Mutations in a nanobody designed against an RNA-binding S4 domain-containing protein

The target is an RNA-binding S4 domain-containing protein from Alphaproteobacteria.

Target sequence: MKAGQLRLDKWLWFARFARTRSLAARLVGDGHVRINGKRAEAPAKGVCVGDVVTVAAAHATMSVRILALGERRGPAPEARRLYADLSAPDAAGDSNPDASPDHSLESL

Starting nanobody, numbered sequentially along the chain: EVQLLESGGGEVQPGGSLRLSCAASGFTVSDSDMSWYRQAPGKQREWVSTIDIGGNIWYAESVKGRFTISRDNAKNTLYLQMSSLRAEDTAVYYCAKEEEYDGIIIGNGNFYWGQGTLVTVKP

Modelled complex:
Amino acid sequence: MKAGQLRLDKWLWFARFARTRSLAARLVGDGHVRINGKRAEAPAKGVCVGDVVTVAAAHATMSVRILALGERRGPAPEARRLYADLSAPDAAGDSNPDASPDHSLESL
Amino acid sequence: EVQLLESGGGEVQPGGSLRLSCAASGFTVSDSDMSWYRQAPGKQREWVSTIDIGGNIWYAESVKGRFTISRDNAKNTLYLQMSSLRAEDTAVYYCAKEEEYDGIIIGNGNFYWGQGTLVTVKP
Repeated sequence: MKAGQLRLDKWLWFARFARTRSLAARLVGDGHVRINGKRAEAPAKGVCVGDVVTVAAAHATMSVRILALGERRGPAPEARRLYADLSAPDAAGDSNPDASPDHSLESL
Repeated sequence: EVQLLESGGGEVQPGGSLRLSCAASGFTVSDSDMSWYRQAPGKQREWVSTIDIGGNIWYAESVKGRFTISRDNAKNTLYLQMSSLRAEDTAVYYCAKEEEYDGIIIGNGNFYWGQGTLVTVKP
């Protein structure tokens, strides 16, 4: 994993999209997560600051832009600082999604 | 149905202590990340402390060293032991559980809340 990247499953767990790391990995493996519009099929797929992650659960779908990778799974206020919520009409505006900056990840 | 019932609030002098309790039903406290929040009159609700399913604990900087979060899994109850209370600790204190569906948490922090318990630190 390159510097400036973190595993998608770990990031989802740090950002508190899933209660456990294993569930975050399953969410990715079952095809419920997109990075920059493309479905992620591997829990270990790397993410970078600026990537747009979409999580599609049965009860809700949410899109976020990664603001920080984080160093740990902290409490909810710390986790919320890791991303910007693009699903809320007031929070995201209509700006173009950032292109992924320089990263070598394969899109699937 | 998830229910949270806070108790233990009251009036204390500066420097005093209180222990808040949050009786939970409809879920198991040890299987959730549990938090305390507080809201002073005219202010937004602010985070106070969290204990996660693994027992890791965090505190807001304003309460570190003075407040202790804990839980009793046999009684399905969350606690907040408050000491060295100050006037700025006057607030309604809320117990909170993150909303989740099969362990999936949609990240905007929707919570189940109790009705709150008032803590007043007399001037």

All structures and binding outcomes here are computed predictions, with no affinity measurements behind them.

The first candidate, with Ile104→Arg and Ile106→Met in the nanobody's CDR3, is predicted to be neutral. Ile104 rests against target Leu27 and His59, and Ile106 against target His59, Ala60 and Met62. After mutation the pose shifts, Arg104 only grazes target Phe17 and Ala18, and Met106 has no consistent partner. The contacts do not explain why these losses are tolerated. The starting design remains the parent sequence.

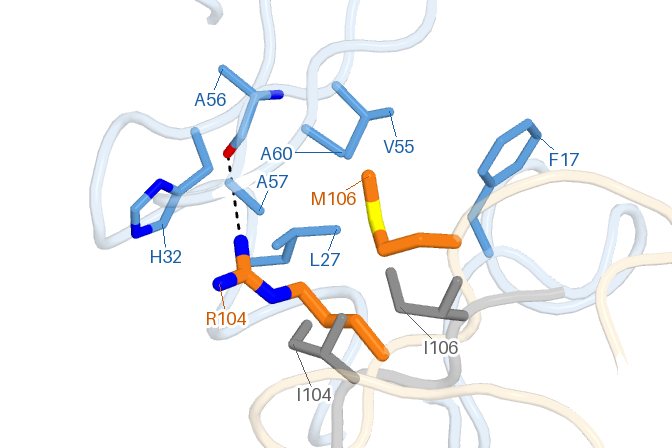
Ile104→Arg and Ile106→Met, with old side chains in gray, new ones in orange, and target residues including Phe17, Leu27 and Ala60 in blue. Dashes in these pictures mark polar contacts in a single prediction; the text goes by what most predictions agree on, which may be fewer bonds.

Asn108→Leu with Phe111→Gln, both in CDR3, is predicted to bind worse. In the parent sequence, Asn108 touches target Met62 and hydrogen-bonds to target Asp85, while Phe111 brushes target Ala76 and Arg80. Leucine's side chain cannot make that bond, but the candidate has no reliable pose and either mutation could be responsible.

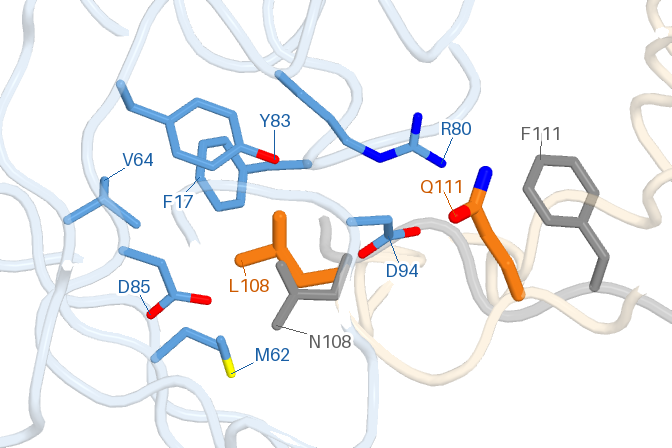
Asn108→Leu and Phe111→Gln with target Met62, Arg80, Tyr83 and Asp85.

Ser32→His, in CDR1, leaves predicted affinity about the same. Serine has no lasting contact, whereas histidine just reaches target Arg19, and binder Ile105 gains contact with target Arg16. These additions seem too small to matter, and the mutation is not kept.

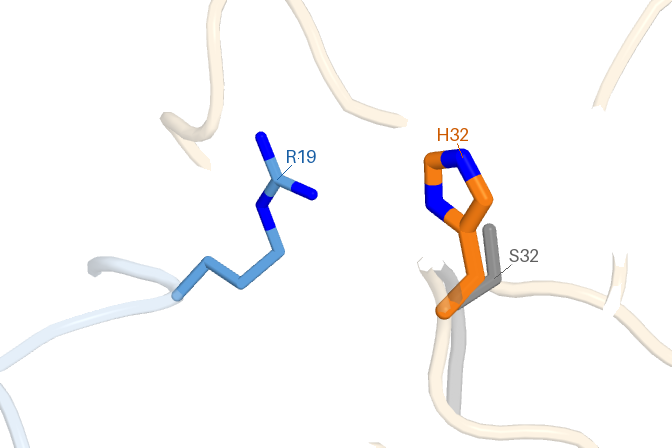
Ser32→His beside target Arg19, with the old binder laid onto the new pose.

With Glu99→Lys and Glu100→Asp in CDR3, predicted affinity is higher. Position 99 has no steady partner before or after, and Asp100 keeps the salt bridge to target Arg19 with a shorter side chain. Binder Ile105 and Ile106 gain packing against target Arg16 and Val55, respectively, so the loop may sit more snugly. Neither mutation can be credited alone, and both enter the parent sequence.

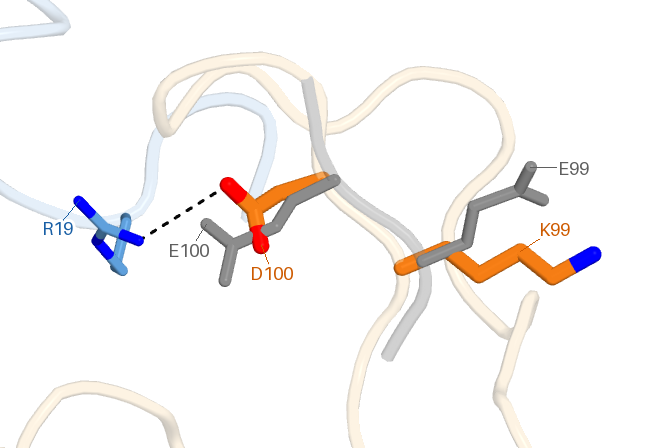
Glu99→Lys and Glu100→Asp with target Arg19.

Glu98→Trp with Ile105→Leu, also in CDR3, is predicted to be strongly deleterious. Glu98 forms a salt bridge with target Arg16, while Ile105 lies against target Arg16 and Phe17 and shares a backbone hydrogen bond with the latter. The candidate cannot be placed with confidence. Trading the acid for a bulky neutral ring is a plausible cause, though leucine's different branching may contribute.

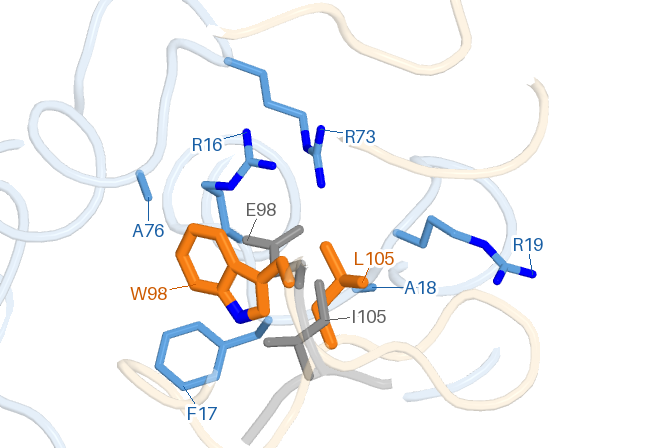
Glu98→Trp and Ile105→Leu laid onto the parent pose, with target Arg16, Phe17 and Arg73.

The CDR3 pair Gly103→Arg and Gly109→Leu is predicted to bind far more weakly. Gly103 hydrogen-bonds to target Arg19, backbone to backbone, and Gly109 lightly touches target Arg80. No dependable pose emerges. Side chains may crowd either site, and Arg103 would bring a positive charge close to a target arginine.

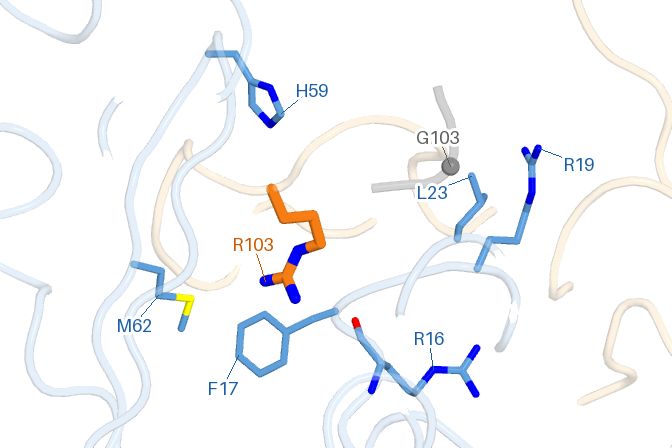
Gly103→Arg laid onto the parent pose, with target Phe17, Arg19 and Leu23.

Predicted affinity is much lower for Glu98→Asn with Asp102→Phe in CDR3. Neutral asparagine cannot replace the salt bridge to target Arg16, whereas Asp102 has only a glancing contact with target Leu23 to lose. The new pose is uncertain, but the shared outcome of the Trp98 and Asn98 candidates suggests that the charge matters.

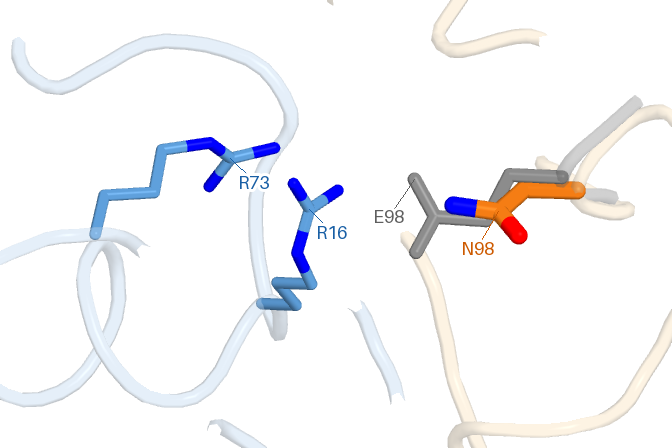
Glu98→Asn with target Arg16 and Arg73.

Trp58→Phe, in CDR2, is computed to be favorable. Both rings lie against target Arg72, Gly74 and Pro75, and binder Asn108 gains contact with target Arg80. A glycine-proline stretch offers a good surface for an aromatic ring, and the smaller ring may fit it more easily, although the unchanged partners do not show why. Phe58 joins the parent sequence.

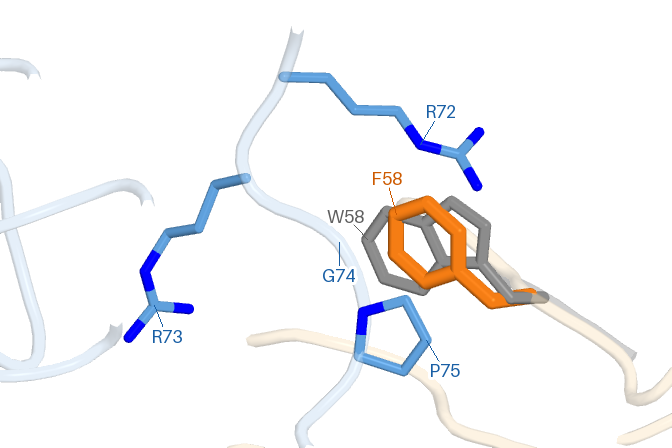
Trp58→Phe with target Arg72, Gly74 and Pro75.

Combining Thr50→Arg in CDR2 with Tyr101→Ile in CDR3 gives a candidate predicted to bind far worse. Thr50 skims target Pro75 and Tyr101 leans on target His59, while their replacements cannot be reliably positioned. A long cation may be repelled by target Arg16 and Arg73, or losing the aromatic contact may be costly.

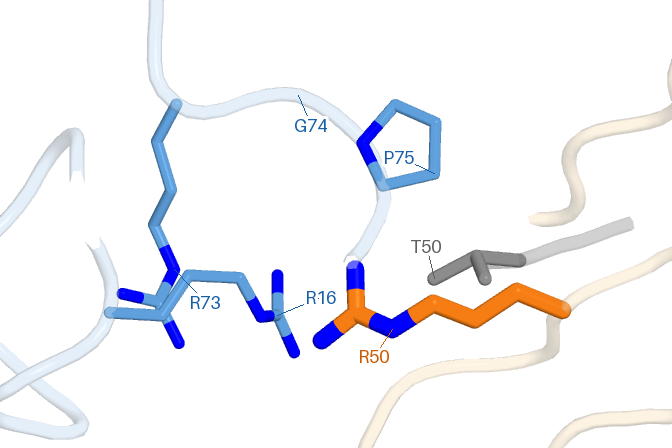
Thr50→Arg with target Arg16, Arg73 and Pro75.

Gly103→Leu alone is computed to be strongly unfavorable. The backbone bond to target Arg19 disappears, the pose shifts, and leucine makes only faint contact with target Leu23 and Arg26. Binder Asp100 gains packing against target Arg19, but Ile105 loses target Arg16 and Ile106 loses target Val55. Having no side chain probably lets glycine adopt the shape that brings the backbones together.

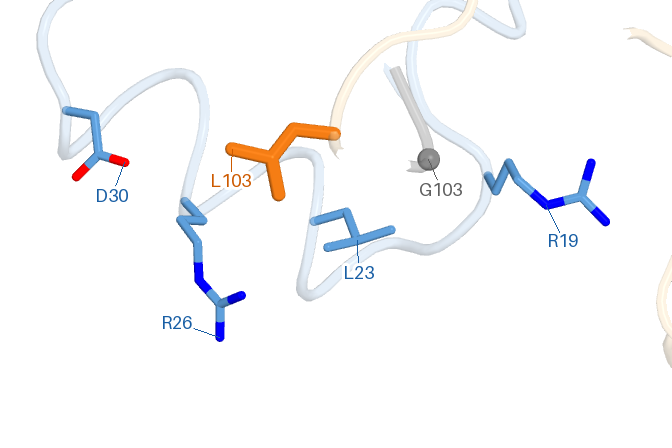
Gly103→Leu with target Arg19, Leu23 and Arg26.

Ser32→His together with Asp102→Leu is predicted to bind more tightly. In a shifted pose, His32 settles against target Arg19 where serine had no partner, and Leu102, like the aspartate, only grazes target Leu23. Binder Asp31 regains a backbone hydrogen bond to Arg19, Ile53 loses contact with that arginine, and Ile106 meets target His59 again. Since His32 alone is predicted to be neutral in the starting design, the gain may depend on Leu102 or the intervening mutations. Both changes are carried forward.

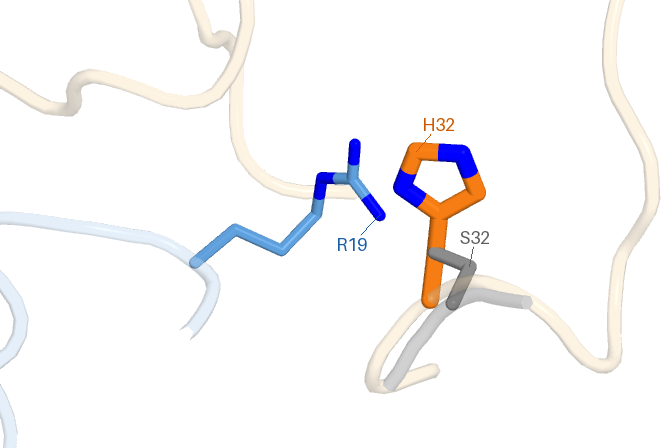
Ser32→His with target Arg19.

For Gly103→Phe with Ile104→Asn, predicted affinity is far lower. The backbone bond to target Arg19 and the nonpolar contact with target Leu27 both vanish, and neither new residue finds a stable partner. As the pose shifts, binder Tyr101 moves from target His59 to Phe17, Thr50 loses target Pro75, and Ile105 loses target Arg16. Given the Leu103 result, removing glycine could be enough to explain this.

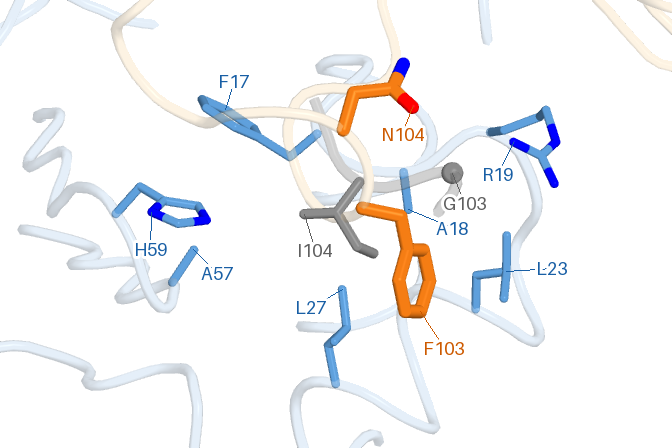
Gly103→Phe and Ile104→Asn with target Phe17, Arg19, Leu27 and His59.

Val29→Phe in CDR1 with Asn108→Pro in CDR3 is predicted to be beneficial. Neither residue at 29 steadily touches the target. Asn108 by now lies against target Arg80 and Tyr83, hydrogen-bonding to the tyrosine, whereas proline merely brushes target Met62 and Asp85. Binder Thr50 also loses its packing against target Pro75. The contacts do not explain the gain, though either mutation might stabilize its loop. Both enter the parent sequence.

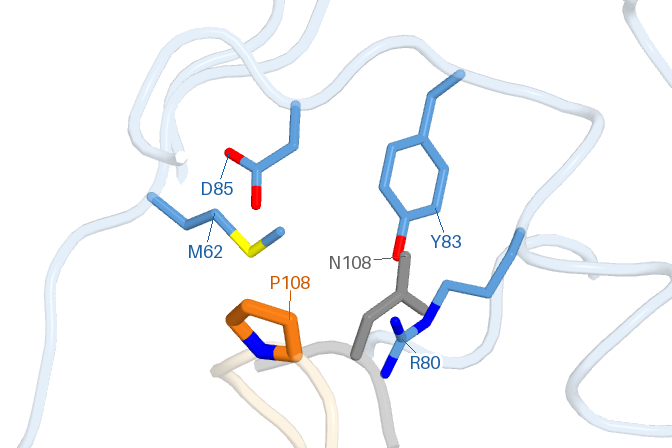
Asn108→Pro with target Met62, Arg80, Tyr83 and Asp85.

Ile104→Val is predicted to be neutral. Both branched, nonpolar side chains reach target Leu27, so isoleucine's extra carbon appears dispensable. The parent sequence keeps Ile104.

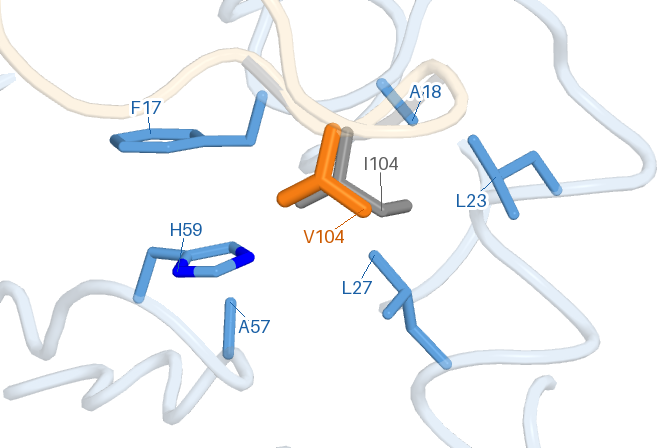
Ile104→Val with target Phe17, Leu23 and Leu27.

A candidate with Asp33→Tyr in CDR1 and Phe111→Ile in CDR3 is predicted to bind much more weakly. Asp33 forms salt bridges with target Arg16 and Arg73, and Phe111 covers target Ala76. Tyrosine cannot supply the charge, which is a likely cause, but there is no trustworthy pose and the lost ring at 111 may also count.

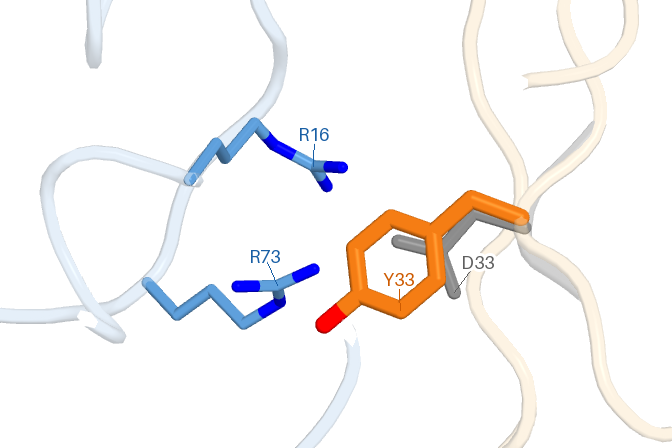
Asp33→Tyr laid onto the parent pose, with target Arg16 and Arg73.

His32→Gly with Gly103→Pro is computed to be highly unfavorable. Both positions lose their hold on target Arg19 and the pose shifts. Binder Ile105 loses its packing against target Arg16 and Phe17 and its backbone bond to Phe17, while Glu98 gains a salt bridge to target Arg73. Proline has a restricted backbone and no amide hydrogen, so it may disrupt this stretch, although its effect is not isolated.

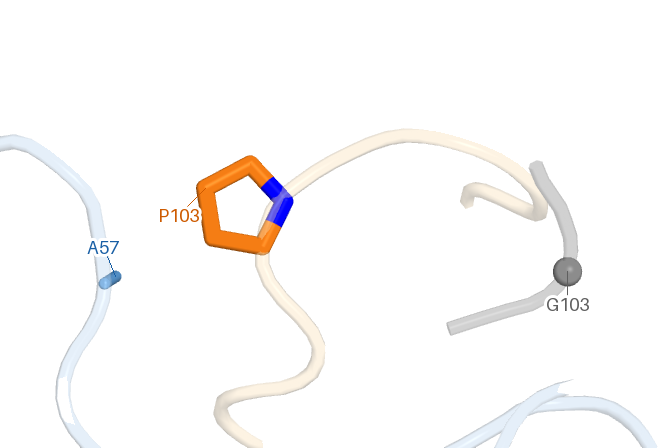
Gly103→Pro with target Ala57, the old binder laid onto the new pose.

The best design carries Val29→Phe, Ser32→His, Trp58→Phe, Glu99→Lys, Glu100→Asp, Asp102→Leu and Asn108→Pro. It is predicted to bind far better than the starting nanobody, and its interface is modelled with confidence.

Final sequence: EVQLLESGGGEVQPGGSLRLSCAASGFTFSDHDMSWYRQAPGKQREWVSTIDIGGNIFYAESVKGRFTISRDNAKNTLYLQMSSLRAEDTAVYYCAKEKDYLGIIIGPGNFYWGQGTLVTVKP

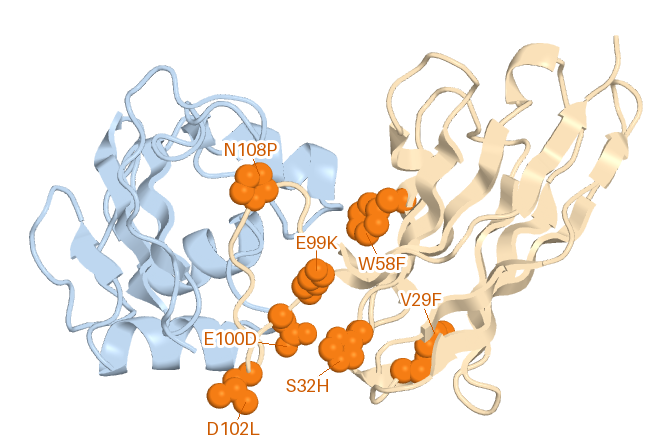
The final complex, with the target pale blue, the binder pale orange and side chains that differ from the start as orange spheres.

The predictions favor a binder that meets this target's arginines with acids: Asp33 against target Arg16 and Arg73, Glu98 against Arg16, and Asp100 against Arg19. They also favor close backbone pairing in CDR3, with Gly103 bonded to target Arg19 and Ile105 to target Phe17. Nonpolar side chains flank that pairing, with isoleucine or valine at 104 on target Leu27 and Ile106 among target Val55, Ala57, Ala60 and Met62, although these two positions show some tolerance. Rings complete the modelled interface, with Trp47 and Phe58 around target Pro75, His32 on target Arg19, Tyr101 on target His59 and Phe111 on target Ala76.

The clearest thing to avoid is replacing Gly103, since every candidate that does so has much lower predicted affinity. On the less direct evidence of paired mutations, the predictions also disfavor removing the acids at 33 and 98, placing arginine at 50, and giving up the rings at 101 and 111.